# A helical minibinder for a Parcubacteria dUTP diphosphatase

A leucine on a surface loop marked the middle of the site on this target, a dUTP diphosphatase from the Parcubacteria group. An arginine sat next to it, and neighboring strands offered a partly hydrophobic face. All structures and outcomes here were computational predictions, not experimental measurements.

Target sequence: MLSFKVQKLSPNAILPTKNNQDDAGIDIYTNESHTLNPGETYMFSTGIAVEFPRGYVALLWDRSGLGSNGIHRLAGVIDSGYRGEWKVILVNLTKKPYGIKAGDKVIQCVMQKFEPVRIKEVKKLSDTKRAAAGFGSSGR

Starting binder, 67 residues: QEMTFEEAMEILEQYDPGLADIIRKLLSQSKERQIKTYKKVYEFYKEMGNEKMARVFAELIKIVKAR

Computed backbone of the complex, before any changes:
Amino acid sequence: MLSFKVQKLSPNAILPTKNNQDDAGIDIYTNESHTLNPGETYMFSTGIAVEFPRGYVALLWDRSGLGSNGIHRLAGVIDSGYRGEWKVILVNLTKKPYGIKAGDKVIQCVMQKFEPVRIKEVKKLSDTKRAAAGFGSSGR
Amino acid sequence: QEMTFEEAMEILEQYDPGLADIIRKLLSQSKERQIKTYKKVYEFYKEMGNEKMARVFAELIKIVKAR
């Protein structure tokens, strides 16, 4: 199971949670209150820093309750080497104020594995049995 | 060294297509609101040490100011 270590940076920080162990999303909470007015962008604090292994990236995704109501995240890619406080930037694209309170879930986080690659230019690719057979194999 | 809007959005689309979609929706906002938003995203990536994305948003600020 992937390690997801959380450090509280303030006493009012809330640990991320999962409703169901099989859920892809980890709920991330804000530790501050702010009403997002129509068109407003705001950077919410979380009071947490996170450590997870290299070879993974943390992707912040809209929570369905917020995203379907026109409250969207802006920045959302957090590298495994980052040790600062997680911040959540939200914008209100509706015509109504939207109240967010300390202790609310403001984003979900999905952990994504990736393979580091080395890019190498070559003059010619190696052959395969499929490539060597070509169109002519059946009609020769 | 200057980056066009199209070049900035191409880089952003490859990195975070969801963010690119939202930035396009924000183009109808005032210059002041666009710049405020870009500064927050710049700060986010600058603090993380992602200089490529921080530069993209610094260039977007310049582009909006020049309009």

Every mutation was made in the binder, and each mutant was compared with the parent, the best design up to that point.

## The central leucine and the strands beside it

Val41Lys ranked far lower than the starting design. Binder Val41, on helix 3, had lain at the edge of contact with target Leu74, Ala75 and Ile89, and with lysine the complex could not be placed reliably. A charge was probably hard to accommodate among these nonpolar groups.

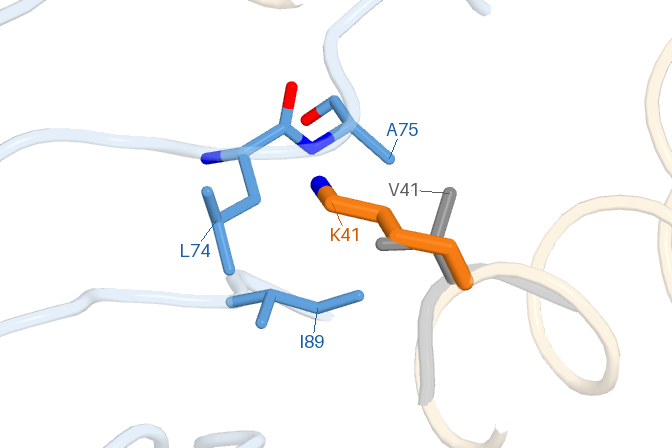
Val41Lys, laid onto the parent's pose, near target Leu74, Ala75 and Ile89, with the old side chain gray, the new one orange and target residues blue. Here and below, any dashes link polar atoms that lie close in one sampled model; the description keeps to bonds found in a majority of the models.

Ala8Leu/Ile22Thr/Lys40Ile was expected to enhance affinity and became the parent. Binder Ile40 kept the lysine's contacts with target Thr41 and Ile89 and added Met43, plausibly a better match for that strand surface. On helix 2, Thr22 held target Leu74 but let go of His72, while position 8 stayed out of the interface. Binder Asp16 also gained a hydrogen bond to the backbone of target Gly76. No single mutation could be credited.

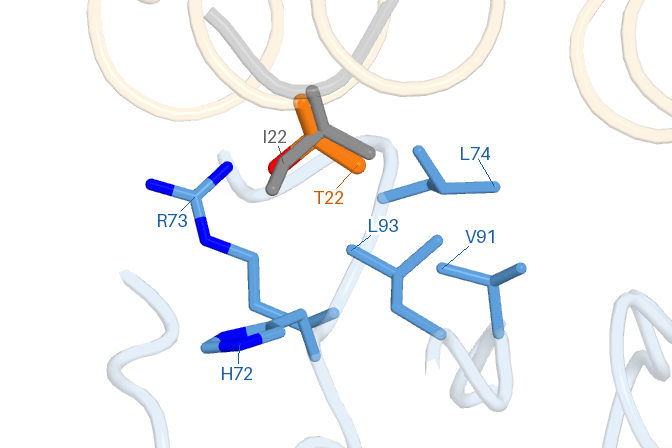
Ile22Thr beside target His72, Arg73 and Leu74.

The calculation disfavored Leu19Tyr/Thr22Val. Binder Tyr19, on helix 2, kept contact with target Leu74 and hydrogen-bonded to the Ala75 backbone, and Val22 reached target His72. These added contacts did not explain the decline.

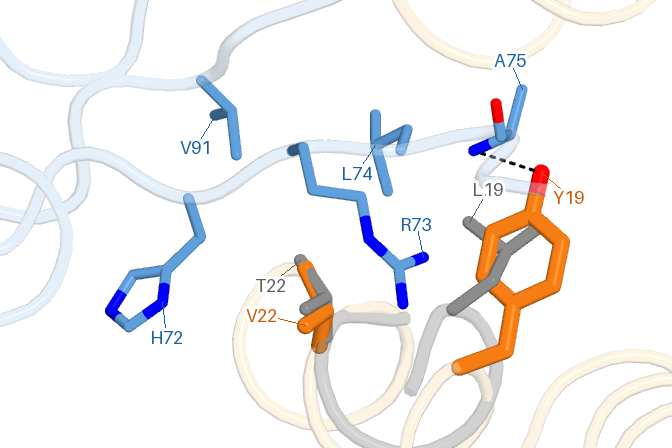
Leu19Tyr/Thr22Val with target His72, Leu74 and Ala75.

Phe44Leu ranked higher and was carried forward. The leucine, on helix 3, still rested against target Met43, Lys87 and Ile89, though no longer Ala75. Binder Glu47 gained a salt bridge to target Lys87, while binder Met48 lost target Ile78. The smaller side chain may have let the helix settle more comfortably against the strands.

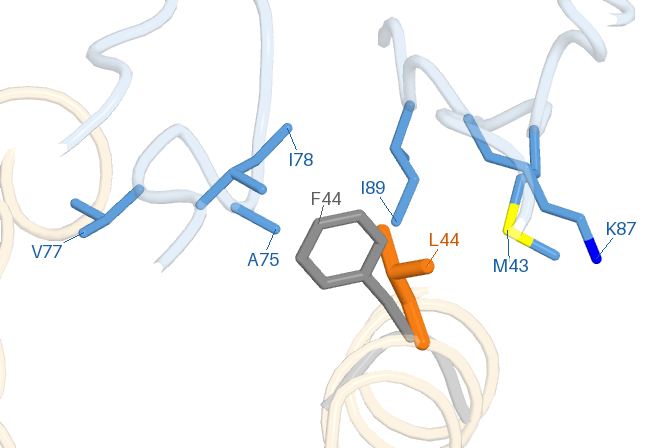
Phe44Leu among target Met43, Ala75, Lys87 and Ile89.

Leu19Arg/Leu26Val/Leu44Lys was expected to reduce affinity sharply. Binder Arg19 left target Leu74 and came close to the like charge of Arg73. Lys44 formed hydrogen bonds to the backbone of target Ala75 and Lys87 but lost Met43, and Val26 only grazed target Leu93. Either new positive charge could have been costly in a site already holding arginine and lysine.

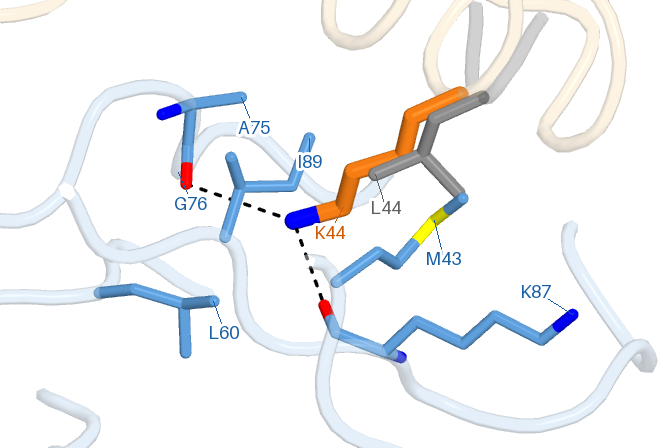
Leu44Lys with target Met43, Ala75, Lys87 and Ile89.

## The central loop and the proline–glycine turn

Ile23Met/Arg33Val/Val41Ile ranked below the parent. Binder Ile41 touched target Leu74 as valine had, but Met23 lost a marginal contact with it. At the start of helix 3, Val33 could not make the arginine's hydrogen bond to the backbone of target Pro38. Binder Gln29 lost its bond to the target Gly39 backbone, and binder Glu47 its packing against target Tyr82. The cost could not be assigned among these changes.

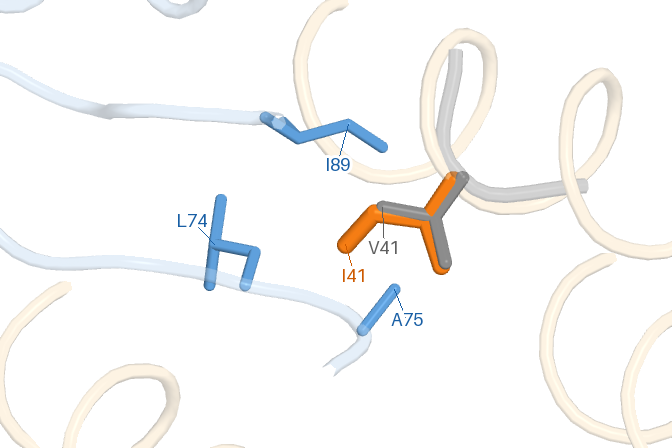
Val41Ile near target Leu74, Ala75 and Ile89.

Arg33Thr/Val41Leu was also disfavored. The same backbone bonds to target Pro38 and Gly39 disappeared, as did the packing against Tyr82, and binder Leu41 reached nothing beyond target Leu74. Extra bulk at position 41 had again brought no new partner.

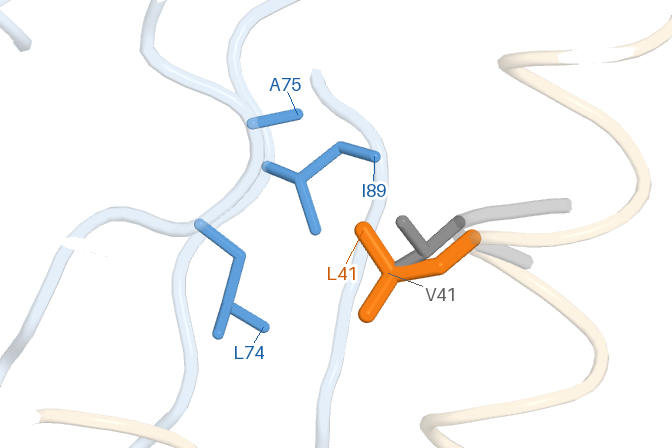
Val41Leu near target Leu74, Ala75 and Ile89.

For Leu19Phe/Arg33Val, the calculation pointed to reduced affinity. Binder Phe19 covered target Ala75 as well as Leu74, and binder Met48 regained target Ile78, but the losses at the turn and at Tyr82 recurred. Both aromatic residues tried at position 19 had now ranked lower, though neither was tested alone.

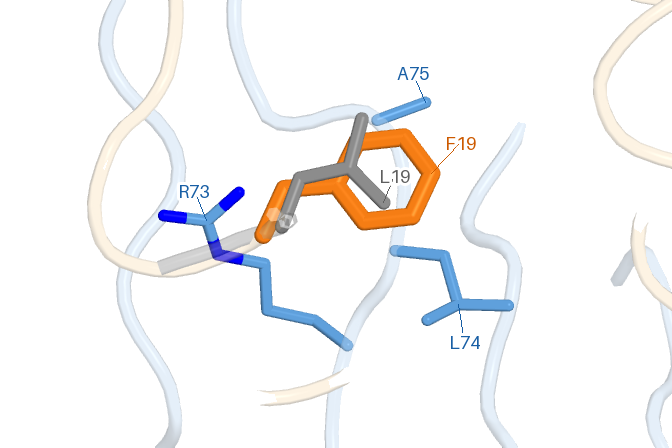
Leu19Phe beside target Arg73, Leu74 and Ala75.

## Helix 3 and the target's hydrophobic face

Tyr15Trp/Ile40Arg/Tyr45Lys fell far below the parent. Binder Trp15, on helix 1, lost the tyrosine's contact with target Val77. Arg40 gave up target Thr41 and only skimmed Met43 and Ile89, while Lys45 stayed against target Ala75. Binder Leu44 also came away from target Met43. Thinner nonpolar packing and added positive charge were both plausible causes.

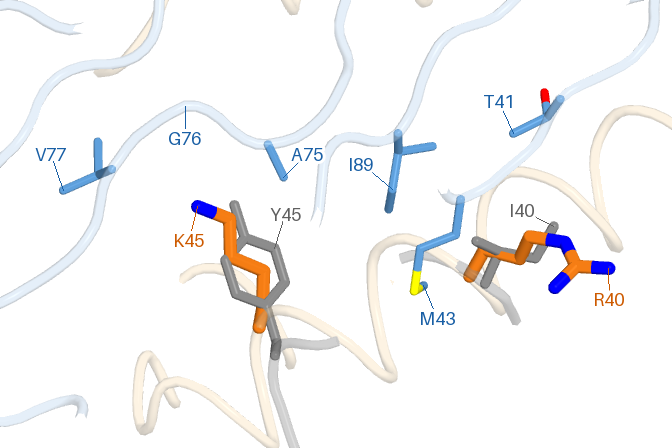
Ile40Arg/Tyr45Lys with target Thr41, Met43, Ala75 and Ile89.

The calculation strongly disfavored Ile23Arg/Leu26Arg/Leu44Met, and gave no dependable arrangement of the complex. Binder Ile23 and Leu26 had lain just within reach of target Leu74 and of Val91 and Leu93, respectively. Arginines there may have disturbed the interface or the binder's own fold, and the effect of methionine at position 44 could not be separated.

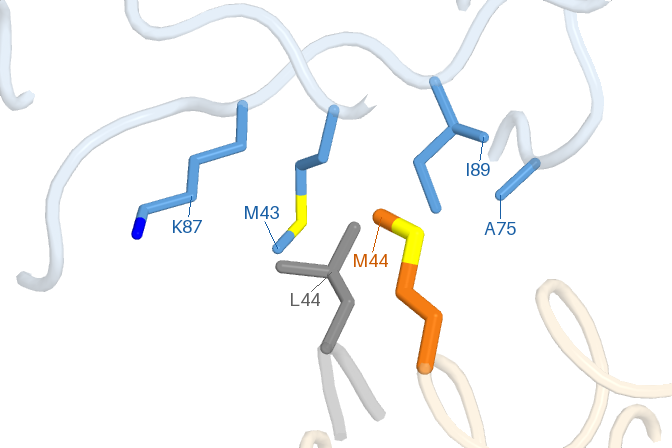
Leu44Met with target Met43, Ala75, Lys87 and Ile89.

Lys25Ile/Met48Trp was expected to reduce affinity. Binder Ile25 kept the contact with target Leu93, and Trp48 spread from target Tyr82 across the loop from Ala75 to Ile78. Binder Tyr45 gained a hydrogen bond to the backbone of target Gly76, while binder Asp16 lost its own, along with its contact with target Val77. The large ring may have rearranged a loop interface that already fitted.

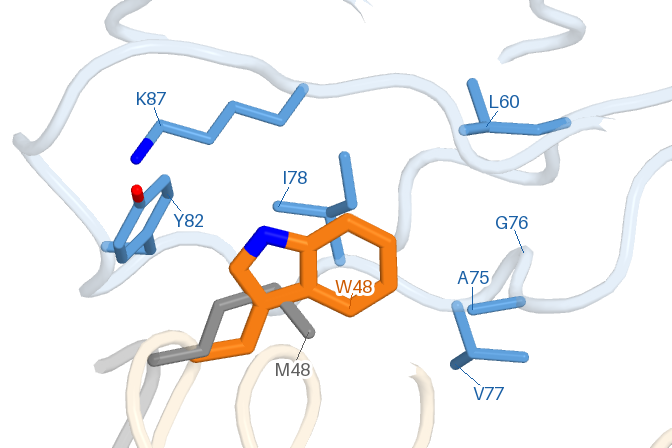
Met48Trp with target Ala75, Gly76, Val77, Ile78 and Tyr82.

Glu47Tyr left the ranking essentially unchanged, and the parent was kept. The binder's glutamate had hydrogen-bonded to target Tyr82 and formed a salt bridge with Lys87. Tyrosine lay against both instead, and binder Met48 picked up target Ile78, so packing apparently made up for the polar interactions.

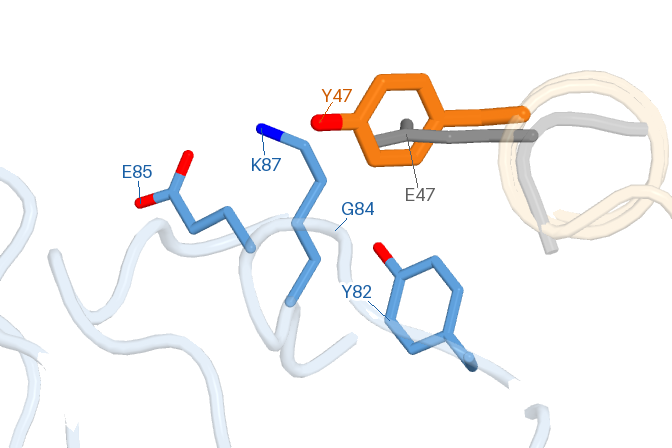
Glu47Tyr between target Tyr82 and Lys87.

## The start of helix 2 and the flanks of helix 3

Gly18Pro/Leu19Gln was favored by the calculation and became the parent. Binder Pro18 leaned against target Arg73, which glycine had scarcely reached, and proline often suits a helix's first turn. Gln19 kept target Leu74 and added a hydrogen bond to the Ala75 backbone, while binder Val41 gained target Ile89. Tyr19 had bonded to that backbone in a disfavored mutant, so the bond alone did not guarantee a gain.

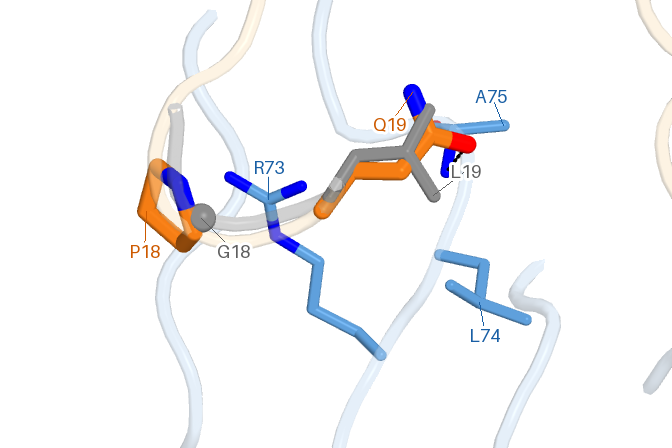
Gly18Pro/Leu19Gln with target Arg73, Leu74 and Ala75.

Arg33Thr ranked level with the parent and was not kept. Binder Thr33 still touched target Gly39, but the backbone bonds from position 33 to target Pro38 and from binder Gln29 to Gly39 were gone. They appeared dispensable, which shifted suspicion toward the companion mutations in the earlier position 33 mutants, although those had a different parent.

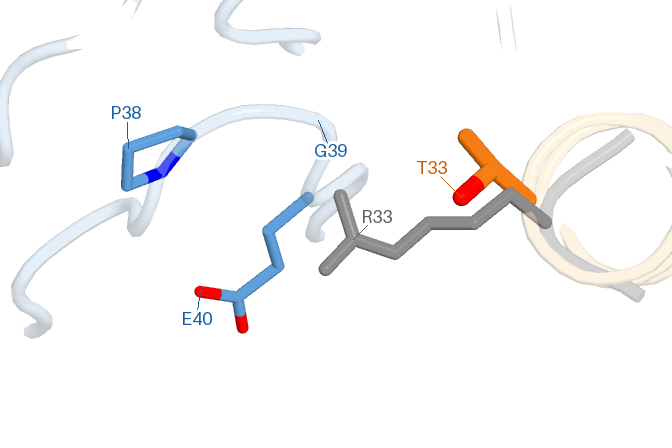
Arg33Thr near target Pro38, Gly39 and Glu40.

Leu44Ile/Tyr45Trp ranked lower. Binder Ile44 met the same target residues as leucine, and Trp45 added target Val77 to Ala75, but binder Val41 lost target Ile89. The branching of isoleucine or the bulk of tryptophan may have shifted the helix, though the contacts gave no clear answer.

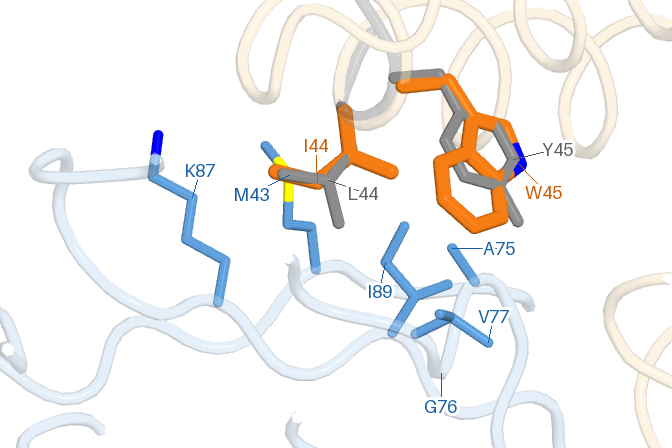
Leu44Ile/Tyr45Trp with target Met43, Ala75, Val77, Lys87 and Ile89.

Gln29Met/Ile40Met/Tyr45Asp was neither favored nor disfavored, so the parent stood. Binder Met29, in a loop, traded its hydrogen bond for packing against target Gly39 and Leu93, and Met40 extended to target Tyr42 and Met43. Asp45 nearly lost target Ala75, binder Asp16 released target Gly76 and Val77, and binder Pro18 left target Arg73. Gains on the strands may have offset losses along the central loop.

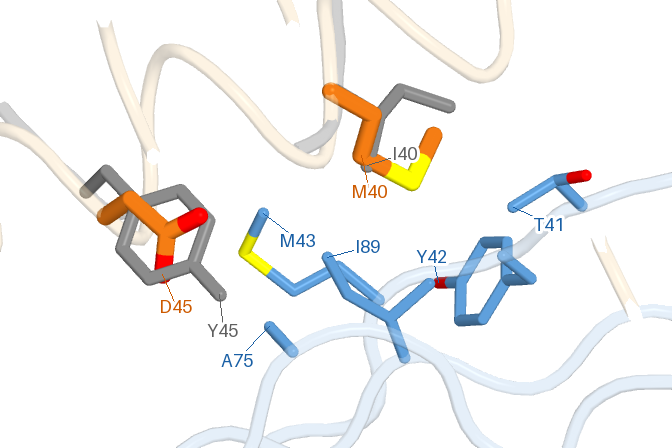
Ile40Met/Tyr45Asp with target Thr41, Tyr42, Met43, Ala75 and Ile89.

## Backbone contacts and the rim

Gln19Asn/Lys31Pro/Arg33Thr was expected to lower affinity. The shorter binder Asn19 still touched target Leu74 but missed the Ala75 backbone. Position 31 had no lasting target contact before or after, and with Thr33 the bonds to target Pro38 and Gly39 were again absent.

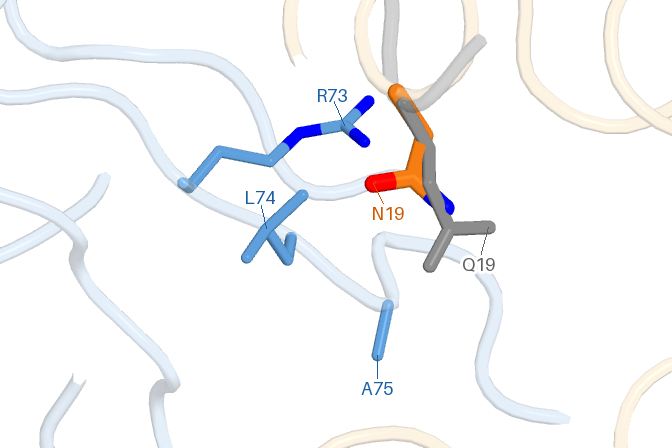
Gln19Asn beside target Arg73, Leu74 and Ala75.

Gln19Asn/Arg33Thr, without the proline, was disfavored too. Since Arg33Thr alone had been neutral in this parent, the asparagine was the likely cause. Here binder Asn19 kept both target Leu74 and the bond to the Ala75 backbone, so a missing bond could not explain the result. Glutamine's longer reach may simply have allowed better geometry.

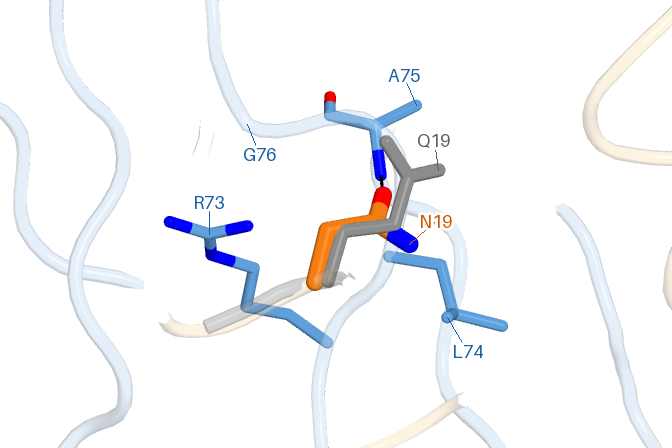
Gln19Asn with target Arg73, Leu74, Ala75 and Gly76.

Thr22Ile/Gln29Leu made no appreciable difference to the ranking and was set aside. Binder Ile22 added target Leu93 to His72 and Leu74, while Leu29 touched target Gly39 without a hydrogen bond. Restoring isoleucine at no net cost suggested that threonine was not essential at position 22.

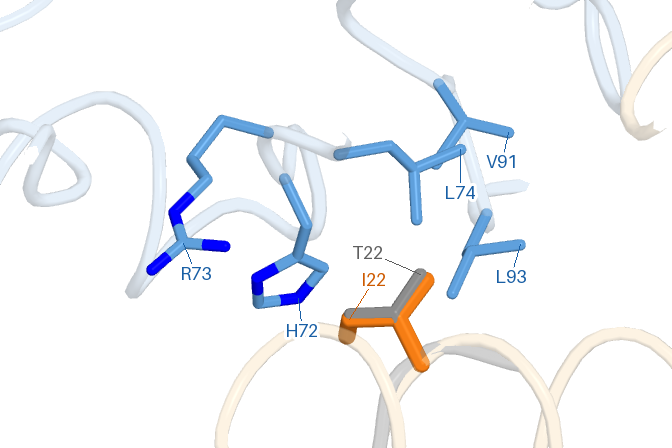
Thr22Ile with target His72, Leu74 and Leu93.

## The interface as a whole

The best design carried Ala8Leu/Gly18Pro/Leu19Gln/Ile22Thr/Lys40Ile/Phe44Leu. It ranked far above the start, and its interface was predicted with confidence.

Final binder: QEMTFEELMEILEQYDPPQADTIRKLLSQSKERQIKTYKIVYELYKEMGNEKMARVFAELIKIVKAR

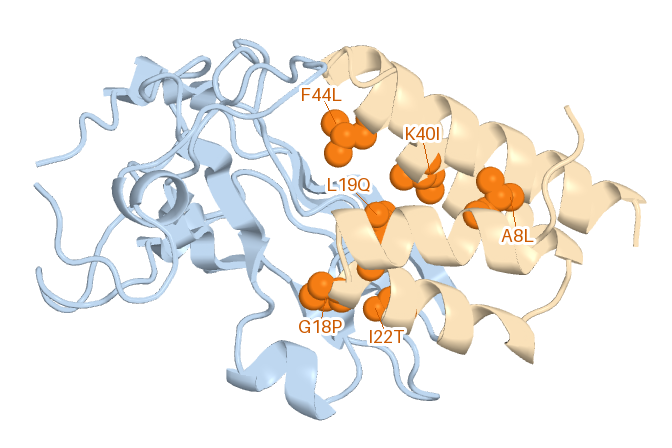
The final complex, with the target pale blue, the binder pale orange and the side chains that differ from the start as orange spheres.

The predictions favored a nonpolar core of modest side chains on binder helix 3: isoleucine at 40, valine at 41 and leucine at 44, covering target Thr41, Met43, Leu74 and Ile89. Of these, leucine over phenylalanine at 44 was the only gain shown by a single mutation. Along the target's central loop, they favored binder Pro18 against Arg73 together with Gln19, long enough to touch Leu74 and bond to the Ala75 backbone. Binder Asp16 paired with target Arg73, and binder Tyr15 and Met48 lay against target Val77 and Tyr82, though none of these three was varied alone.

Binder positions 22, 29, 33 and 47 appeared more permissive, accepting either polar bonding or simple packing. The clearest thing to avoid was new positive charge in or beside the core, since every steeply disfavored mutant introduced lysine or arginine. Mutants with larger aromatics at binder positions 15, 19, 45 or 48 also ranked lower, always with other mutations present, and a wider contact surface did not by itself raise predicted affinity.